# Substitutions in a nanobody designed against a DUF6894 protein

The target was a DUF6894 domain-containing protein from Rhizobiaceae.

Target sequence: MPRFFFHILTRTNIIRDEEGTDLTDLGAARSEAIKDARGMMSMAIREGRDLSHRHIEICDAVGTLLLKVAFSEAYEPGD

Starting nanobody, numbered sequentially along the chain: QVQLVESGGGSVQAGGSLRLSCAASGSSFSILRLGWYRQAPGKQRELVAAISSGFYTSYADFVKGRFTISRDNAKNTVYLQMNSLKPEDTAVYYCKAQDYLLLDDDDDYDYWGQGTQVTVSS

Structure prediction before any mutation:
């Protein structure tokens, strides 16, 4: 099962994922990243904080960037 | 601020089992990435197991199915069930959490417990 690394890019920093997560494929990794972003934004909003500028970089075990997910993708576009 | 307190360590004979617990406070536990690390005397701290907010896991190769990480979000607790213990597993075991709610200019997103000793006798 491949291991994916979910680094969080803030305005000034990178919060690195040192542990990784074993997931079936990149689609599963994207779904996990979306759920993580949604959870973080939900908690941040309750504390009056806006994290929508952050991104998650999904990397493989050798550090290759596979996908970049904006926190703003965690909610449906619309009204 | 996240505070982590490990428990469940102790001495056991080879082949035995232990269950470590790590209680977290002062955080939004359900979104934390959580892990267990260990450090034997004279060695570097090494990853044992990690668990995502979505309950997905990763394990170090030396675990070989002997350990299981789990989390209980209702109790703000992460666990490490250790079976088939070997003398080589003797170490201080540390709980780690990464708090993603910190503002942009913070430089330490990692929180560590004080550790719990596991000793496995042959």
């Amino acid at each position: 099962m491949p291991r994916f690394f979910f680094h969080i890019l803030t305005r000034t920093n990178i919060i690195r994922d040192e542990e990784g997560t074993d997931l079936t494929d990149l689609g599963a990794a994207r779904s996990e990243a979306i759920k993580d972003a949604r959870g973080m934004m939900s908690m941040a909003i309750r504390e009056g904080r806006d994290l929508s500028h952050r991104h998650i970089e999904i990397c493989d075990a050798v550090g290759t960037l596979l996908l970049k997910v904006a926190f703003s993708e965690a909610y449906e576009p619309g009204d | 601020q996240v505070q982590l307190v490990e428990s469940g360590g102790g001495s056991v004979q080879a082949g035995g089992s232990l269950r470590l617990s790590c209680a977290a406070s002062g955080s939004s536990f359900s979104i934390l990435r959580l892990g267990w690390y260990r450090q034997a005397p004279g060695k570097q701290r090494e990853l044992v197991a990690a668990i995502s907010s979505g309950f997905y896991t990763s394990y170090a190769d030396f675990v070989k199915g002997r350990f299981t990480i789990s989390r209980d979000n209702a109790k703000n607790t992460v666990y490490l069930q250790m079976n088939s213990l070997k003398p080589e597993d003797t170490a201080v075991y540390y709980c780690k959490a990464q708090d993603y709610l910190l503002l942009d200019d913070d430089d330490d997103y990692d929180y560590w417990g004080q550790g719990t000793q596991v000793t496995v006798s042959s």

All structures and binding outcomes here were computed, and none was tested by experiment.

## 1. p.Ser53Glu

Scoring p.Ser53Glu suggested poorer binding than the starting design. The binder's Ser53, in CDR2, had hydrogen-bonded to Asp36 on a target helix. Glutamate still touched Asp36 but lost that bond and placed a negative charge near both Asp36 and the target's Glu32. Repulsion was the likely cost, although contacts in CDR1 and CDR3 also slipped. The starting design remained the current lead.

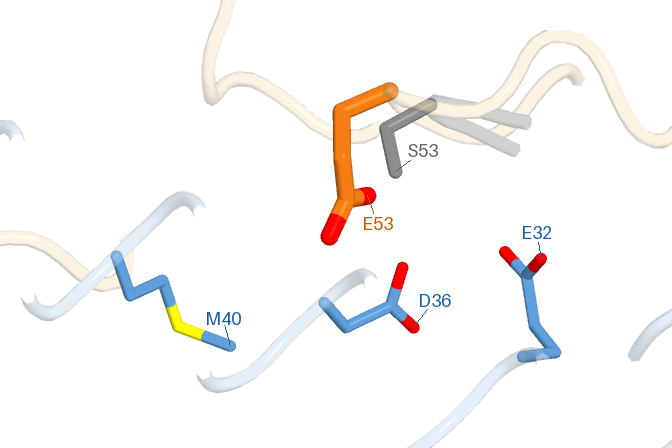
The p.Ser53Glu site beside target Glu32, Asp36 and Met40, with the old side chain gray, the new one orange and target residues blue. Here and below, any dashes link polar atoms that lie close in one sampled model; the description keeps to bonds found in a majority of the models.

## 2. p.Tyr109Arg

With p.Tyr109Arg, the binder was predicted to hold the target less firmly. Tyr109, in CDR3, had lain against target Ile15 and hydrogen-bonded to target Asn13. Arginine found no stable partner, and the binder's Leu101 lost its backbone bond to target Arg49. A flexible, charged chain was probably a poor replacement for a ring resting on a hydrophobic residue. Tyrosine stayed.

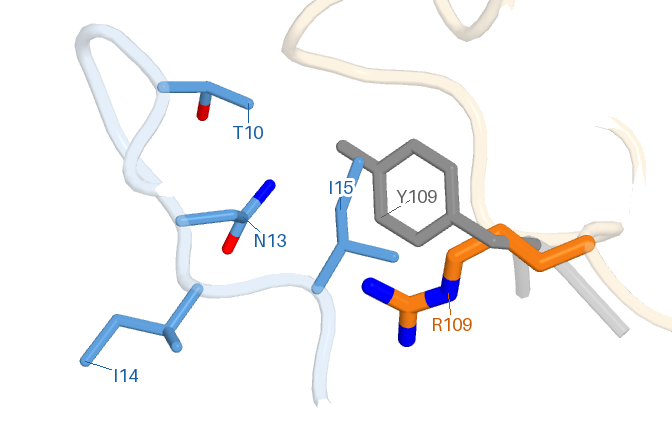
The p.Tyr109Arg site with target Asn13 and Ile15.

## 3. p.Ser58Asp

The predicted effect of p.Ser58Asp on binding, judged against the current lead, was a large reduction. Ser58, in CDR2, had fitted against target Arg3 while hydrogen-bonding to the backbone of target Glu19 and Gly20. The mutant could not be placed confidently on the target and was dropped. Aspartate might have seemed a good partner for Arg3, but it lacks serine's hydrogen-bond donor and would probably crowd an acidic loop.

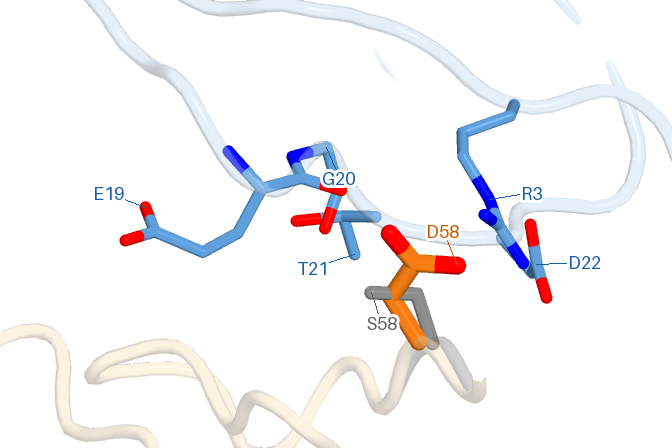
The p.Ser58Asp mutant laid onto the earlier pose, near target Arg3, Glu19 and Gly20.

## 4. p.Ala50His + p.Ser52Thr

The pair p.Ala50His + p.Ser52Thr, compared with the current lead, was predicted to reduce affinity sharply. In CDR2, Ala50 had rested against target Glu19, and Ser52 had hydrogen-bonded to target Glu32. No reliable complex emerged. Both substitutions added bulk at close contacts, so crowding was plausible, but their effects could not be separated. Neither was kept.

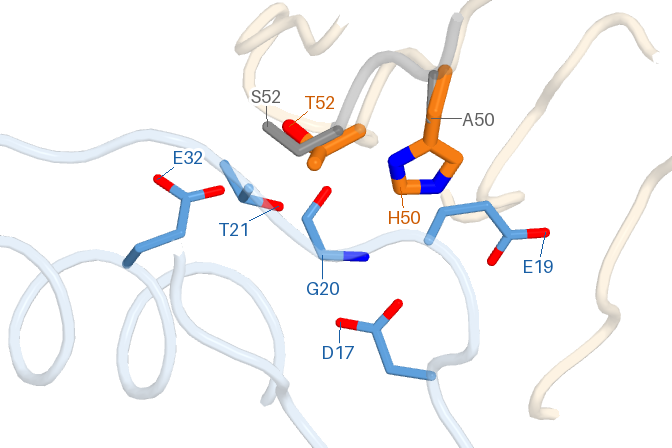
The p.Ala50His + p.Ser52Thr sites with target Glu19, Thr21 and Glu32.

## 5. p.Ser58Glu

Scoring p.Ser58Glu suggested much poorer binding. As with aspartate, the binding geometry became uncertain. The longer acid evidently offered no substitute for serine's compact fit between target Arg3 and the Glu19–Gly20 backbone, so serine stayed.

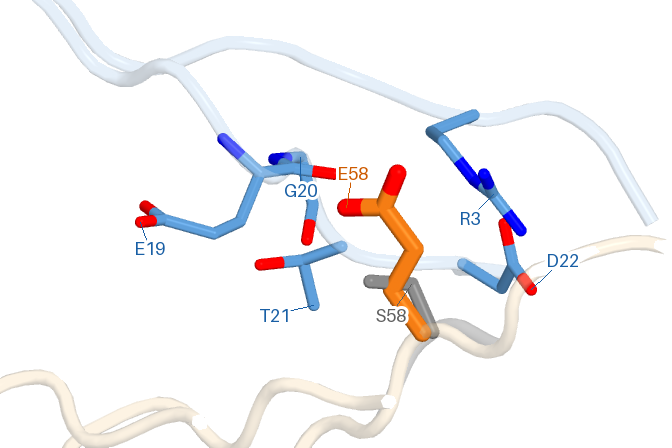
The p.Ser58Glu mutant laid onto the earlier pose, near target Arg3, Glu19 and Asp22.

## 6. p.Ala50Lys

With p.Ala50Lys, the binder was predicted to hold the target far less firmly, and its position on the target was unresolved. Lysine beside target Glu19 might have promised a salt bridge. However, that glutamate already paired with the binder's Lys96 and was surrounded by the binder's Tyr37, Leu47 and Ala50. Lack of room would account for both the lysine and histidine results. Alanine was retained.

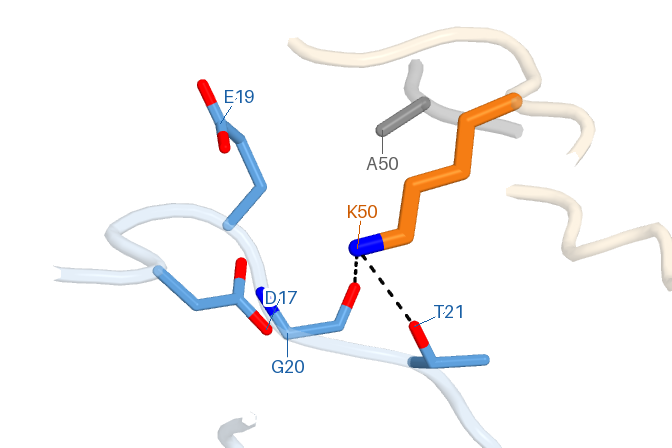
The p.Ala50Lys site with target Asp17, Glu19 and Gly20.

## 7. p.Ser53Thr + p.Gly54Asn

The predicted effect of p.Ser53Thr + p.Gly54Asn on binding was an improvement. Threonine preserved serine's hydrogen bond to target Asp36. The binder's Gly54 had only grazed target Glu32, whereas asparagine lay against it and hydrogen-bonded to both Glu32 and Asp36. Neutral donors appeared to suit this acidic helix, where glutamate had fared poorly. The new contacts came from asparagine, but neither substitution was tested alone. This mutant became the current lead.

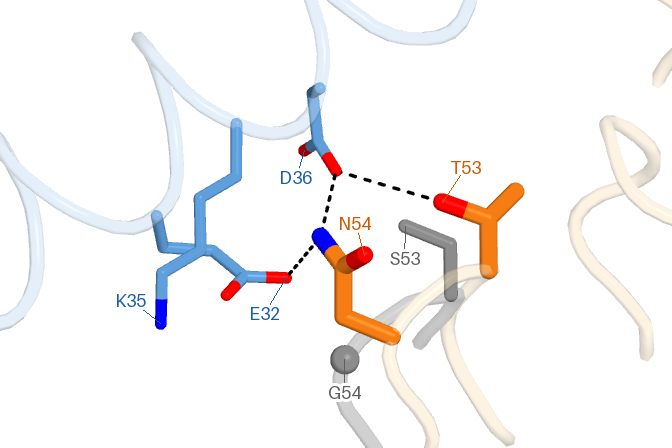
The p.Ser53Thr + p.Gly54Asn sites with target Glu32, Lys35 and Asp36.

## 8. p.Tyr100Ala

The substitution p.Tyr100Ala, compared with the current lead, was predicted to enhance affinity. Tyr100, in CDR3, had packed against target Ile8, Ile15 and Met40. Alanine gave up that packing and kept only the backbone hydrogen bond to target Arg54. The contacts did not explain the gain; perhaps the ring had been an awkward fit. Alanine was carried forward.

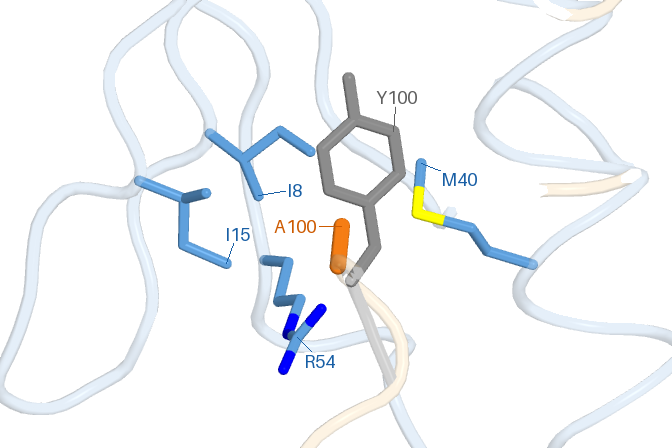
The p.Tyr100Ala site with target Ile8, Ile15, Met40 and Arg54.

## 9. p.Asp104Ile

Scoring p.Asp104Ile suggested essentially unchanged binding. In the current lead, Asp104 of CDR3 only brushed target Arg11, Thr12 and Asn13, and isoleucine merely brushed Asn13. Such loose contact probably explained why exchanging a charge for a hydrophobic group mattered so little. Aspartate stayed.

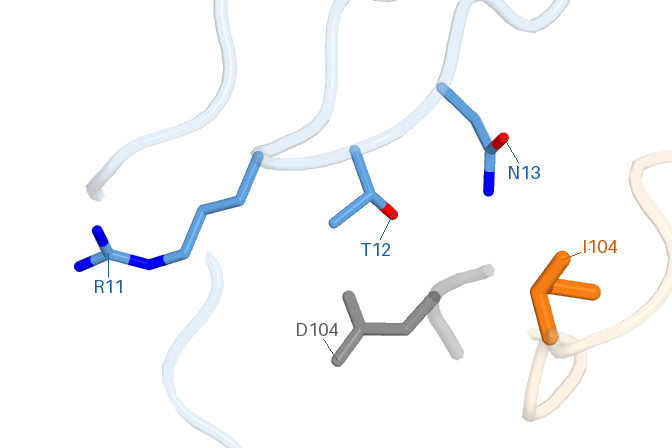
The p.Asp104Ile site with target Arg11, Thr12 and Asn13.

## 10. p.Asp105Val + p.Tyr109Phe

With p.Asp105Val + p.Tyr109Phe, the binder was predicted to hold the target about as firmly. Asp105, in CDR3, had scarcely reached target Asn13, and valine made no lasting contact. Phenylalanine kept tyrosine's packing on target Ile15 and also touched Asn13, while the binder's Asp107 gained a hydrogen bond to Asn13. The ring at 109 thus seemed more important than its hydroxyl, although the paired change left this uncertain. Neither substitution was adopted.

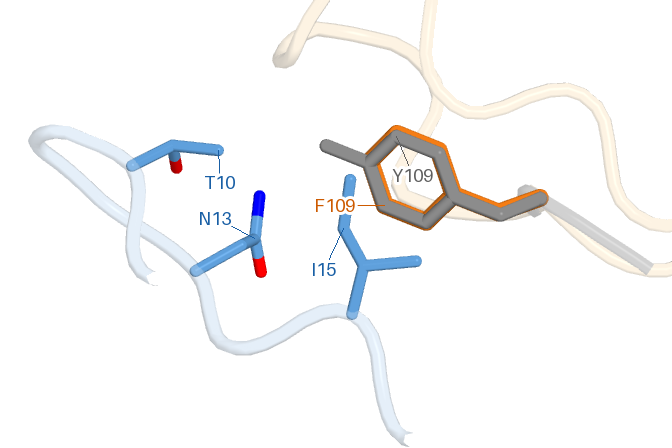
The p.Tyr109Phe site with target Thr10, Asn13 and Ile15.

## 11. p.Arg33Trp

The predicted effect of p.Arg33Trp on binding was a large reduction. Arg33, in CDR1, had formed a salt bridge with target Asp17 and a hydrogen bond to target Thr21. With tryptophan, no dependable binding arrangement was found. The rigid, neutral ring could not balance the acidic loop's charge and may also have been too bulky. Arginine stayed.

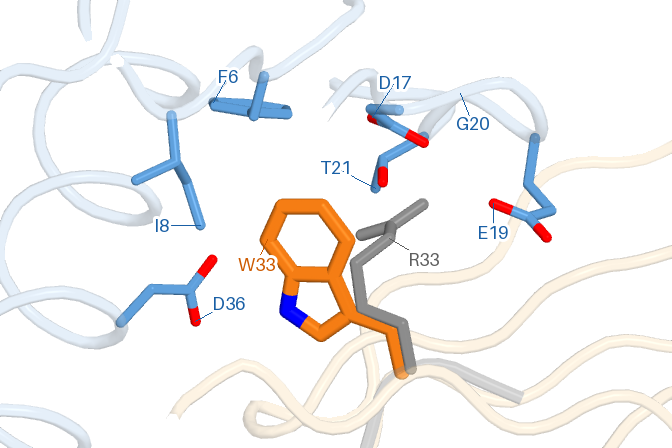
The p.Arg33Trp site with target Asp17, Glu19 and Thr21.

## 12. p.Ser58Lys + p.Lys96Asn

The pair p.Ser58Lys + p.Lys96Asn, compared with the current lead, was predicted to reduce affinity greatly, and the complex could not be modelled with confidence. One substitution put a long, positive chain where serine had fitted beside target Arg3. The other removed the CDR3 lysine that formed a salt bridge with target Glu19. Either could have been responsible, and both were discarded.

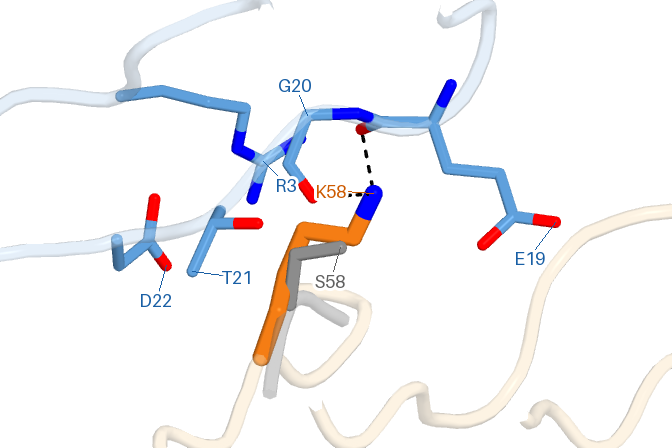
The p.Ser58Lys site with target Arg3, Glu19 and Gly20.

## 13. p.Gln98Arg

Scoring p.Gln98Arg suggested better binding. Gln98, in CDR3, had packed on target Ile15 and hydrogen-bonded to the backbone of target Arg16. Arginine kept the packing and traded that bond for a salt bridge with target Asp17. Its long stem and charged tip probably suited the neighbouring hydrophobic and acidic residues. The binder's Asp104 also gained contacts with target Thr10 and Arg11. This mutant became the current lead.

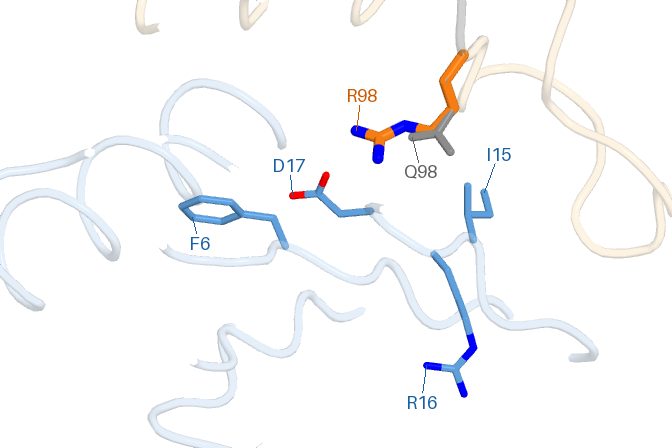
The p.Gln98Arg site with target Ile15, Arg16 and Asp17.

## 14. p.Ser52His

With p.Ser52His, the binder was predicted to hold the target much less firmly. Histidine hydrogen-bonded to target Asp36 in place of serine's partner, Glu32. The binder's Asn54 lost its own bond to Asp36 and its packing on target Lys35, and the binder's Arg98 came away from target Ile15. The larger ring apparently disturbed its neighbours, so serine was kept.

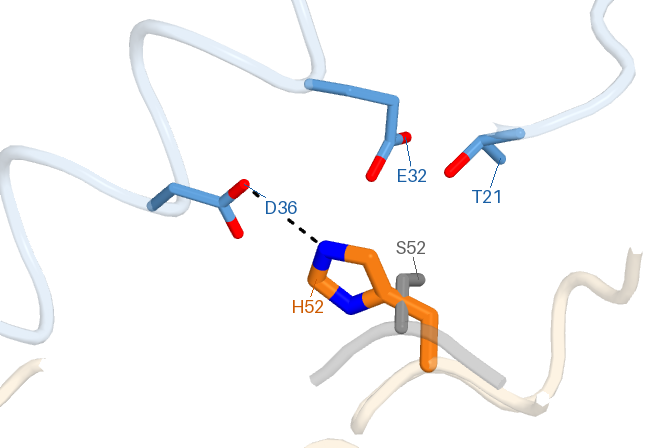
The p.Ser52His site with target Thr21, Glu32 and Asp36.

## 15. p.Ser58Asn + p.Ala100Tyr

The predicted effect of p.Ser58Asn + p.Ala100Tyr on binding was a large reduction. Locally, both looked reasonable: asparagine kept serine's bonds to the target backbone and added one to target Arg3, while tyrosine again packed on target Ile8 and Met40. Yet the binder's Arg33 and Arg98 both lost their salt bridges to target Asp17. Added bulk may have shifted the interface, though the cost could not be assigned to either substitution. The current lead stood.

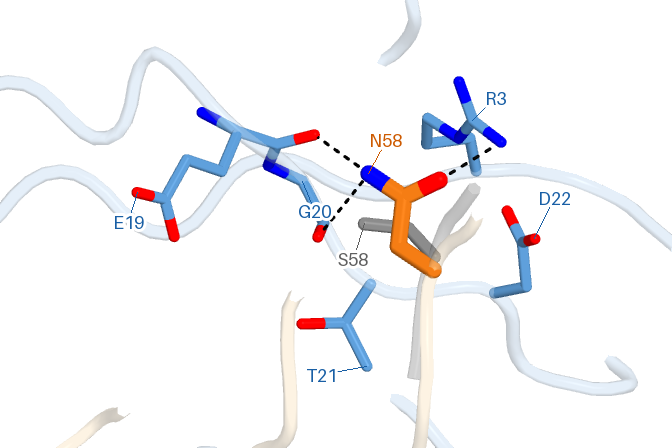
The p.Ser58Asn site with target Arg3, Glu19 and Gly20.

## 16. p.Tyr109Ser

The substitution p.Tyr109Ser, compared with the current lead, was predicted to reduce affinity. Serine hardly reached target Ile15 and lost tyrosine's hydrogen bond to target Asn13. The binder's Asp106 also lost its backbone bond to Asn13. Together with the arginine and phenylalanine mutants, this pointed to a need for aromatic packing here. Tyrosine remained.

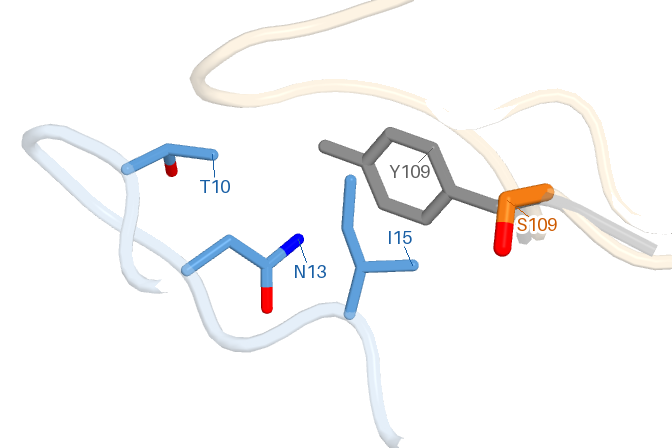
The p.Tyr109Ser site with target Thr10, Asn13 and Ile15.

## 17. p.Ser58Thr + p.Arg98Asp

Scoring p.Ser58Thr + p.Arg98Asp suggested much poorer binding. Threonine kept serine's contact with target Arg3 and its bond to the Gly20 backbone, but lost the bond to Glu19. Aspartate gave up arginine's contacts with target Ile15 and Asp17 and brought a negative charge near Glu19. The binder's Arg33 rearranged, losing its salt bridges to Asp17 and Glu19. Charge reversal was a plausible cause, but threonine may have contributed. Neither was kept.

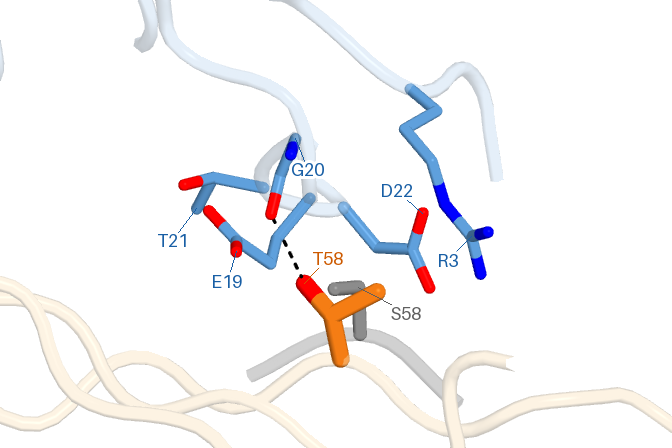
The p.Ser58Thr site with target Arg3, Glu19 and Gly20.

## 18. p.Tyr56Val + p.Leu102Arg

With p.Tyr56Val + p.Leu102Arg, the binder was predicted to hold the target about as firmly. In CDR2, valine kept tyrosine's packing on target Thr21 and Leu23 but did not reach Glu32. In CDR3, Leu102 had made backbone bonds to target Arg49 and Arg54, whereas arginine made no persistent contact. New packing by the binder's Ile31 on target Met43 and by its Leu103 on target Arg49 may have offset these and other losses. The current lead was retained.

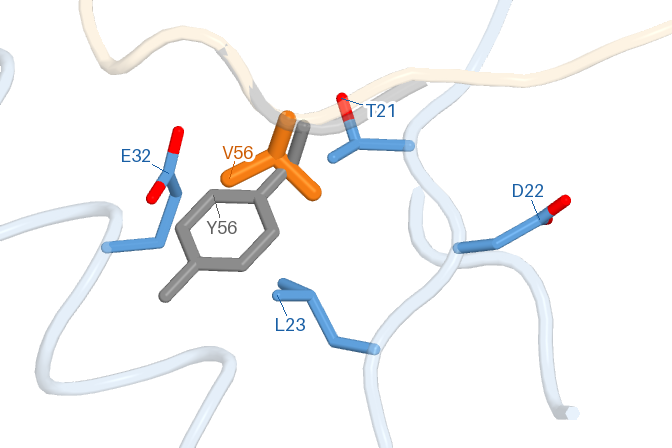
The p.Tyr56Val site with target Thr21, Leu23 and Glu32.

## The final design

The best design came from mutant 13 and carried p.Ser53Thr + p.Gly54Asn + p.Gln98Arg + p.Tyr100Ala. It was predicted to bind far better than the starting nanobody, with a confidently modelled interface.

Final sequence: QVQLVESGGGSVQAGGSLRLSCAASGSSFSILRLGWYRQAPGKQRELVAAISTNFYTSYADFVKGRFTISRDNAKNTVYLQMNSLKPEDTAVYYCKARDALLLDDDDDYDYWGQGTQVTVSS

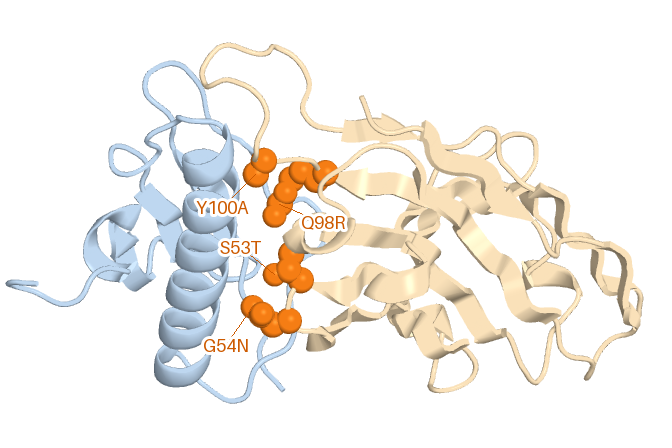
The whole final complex, with the target pale blue, the binder pale orange and the side chains that differ from the start as orange spheres.

## What this target wanted from a binder

The predictions favored positive charge facing the target's Asp17 and Glu19, supplied by the binder's Arg33, Lys96 and Arg98. Close to that loop they favored small side chains: alanine at binder position 50 and serine at 58. Every mutant altering either was predicted to bind far worse, even when the new charge looked complementary.

Against the target's helical Glu32 and Asp36, the predictions favored compact, neutral hydrogen-bond donors, namely the binder's Ser52, Thr53 and Asn54. In CDR3 they favored an aromatic ring at 109 over target Ile15, and alanine over tyrosine at 100. Binder positions 56, 102, 104 and 105 appeared more tolerant, though all but 104 were changed only in pairs.

The changes to avoid, on these predictions, were acids facing the target's acidic patches, extra bulk at binder positions 50, 52 and 58, and loss of Arg33 or the ring at 109.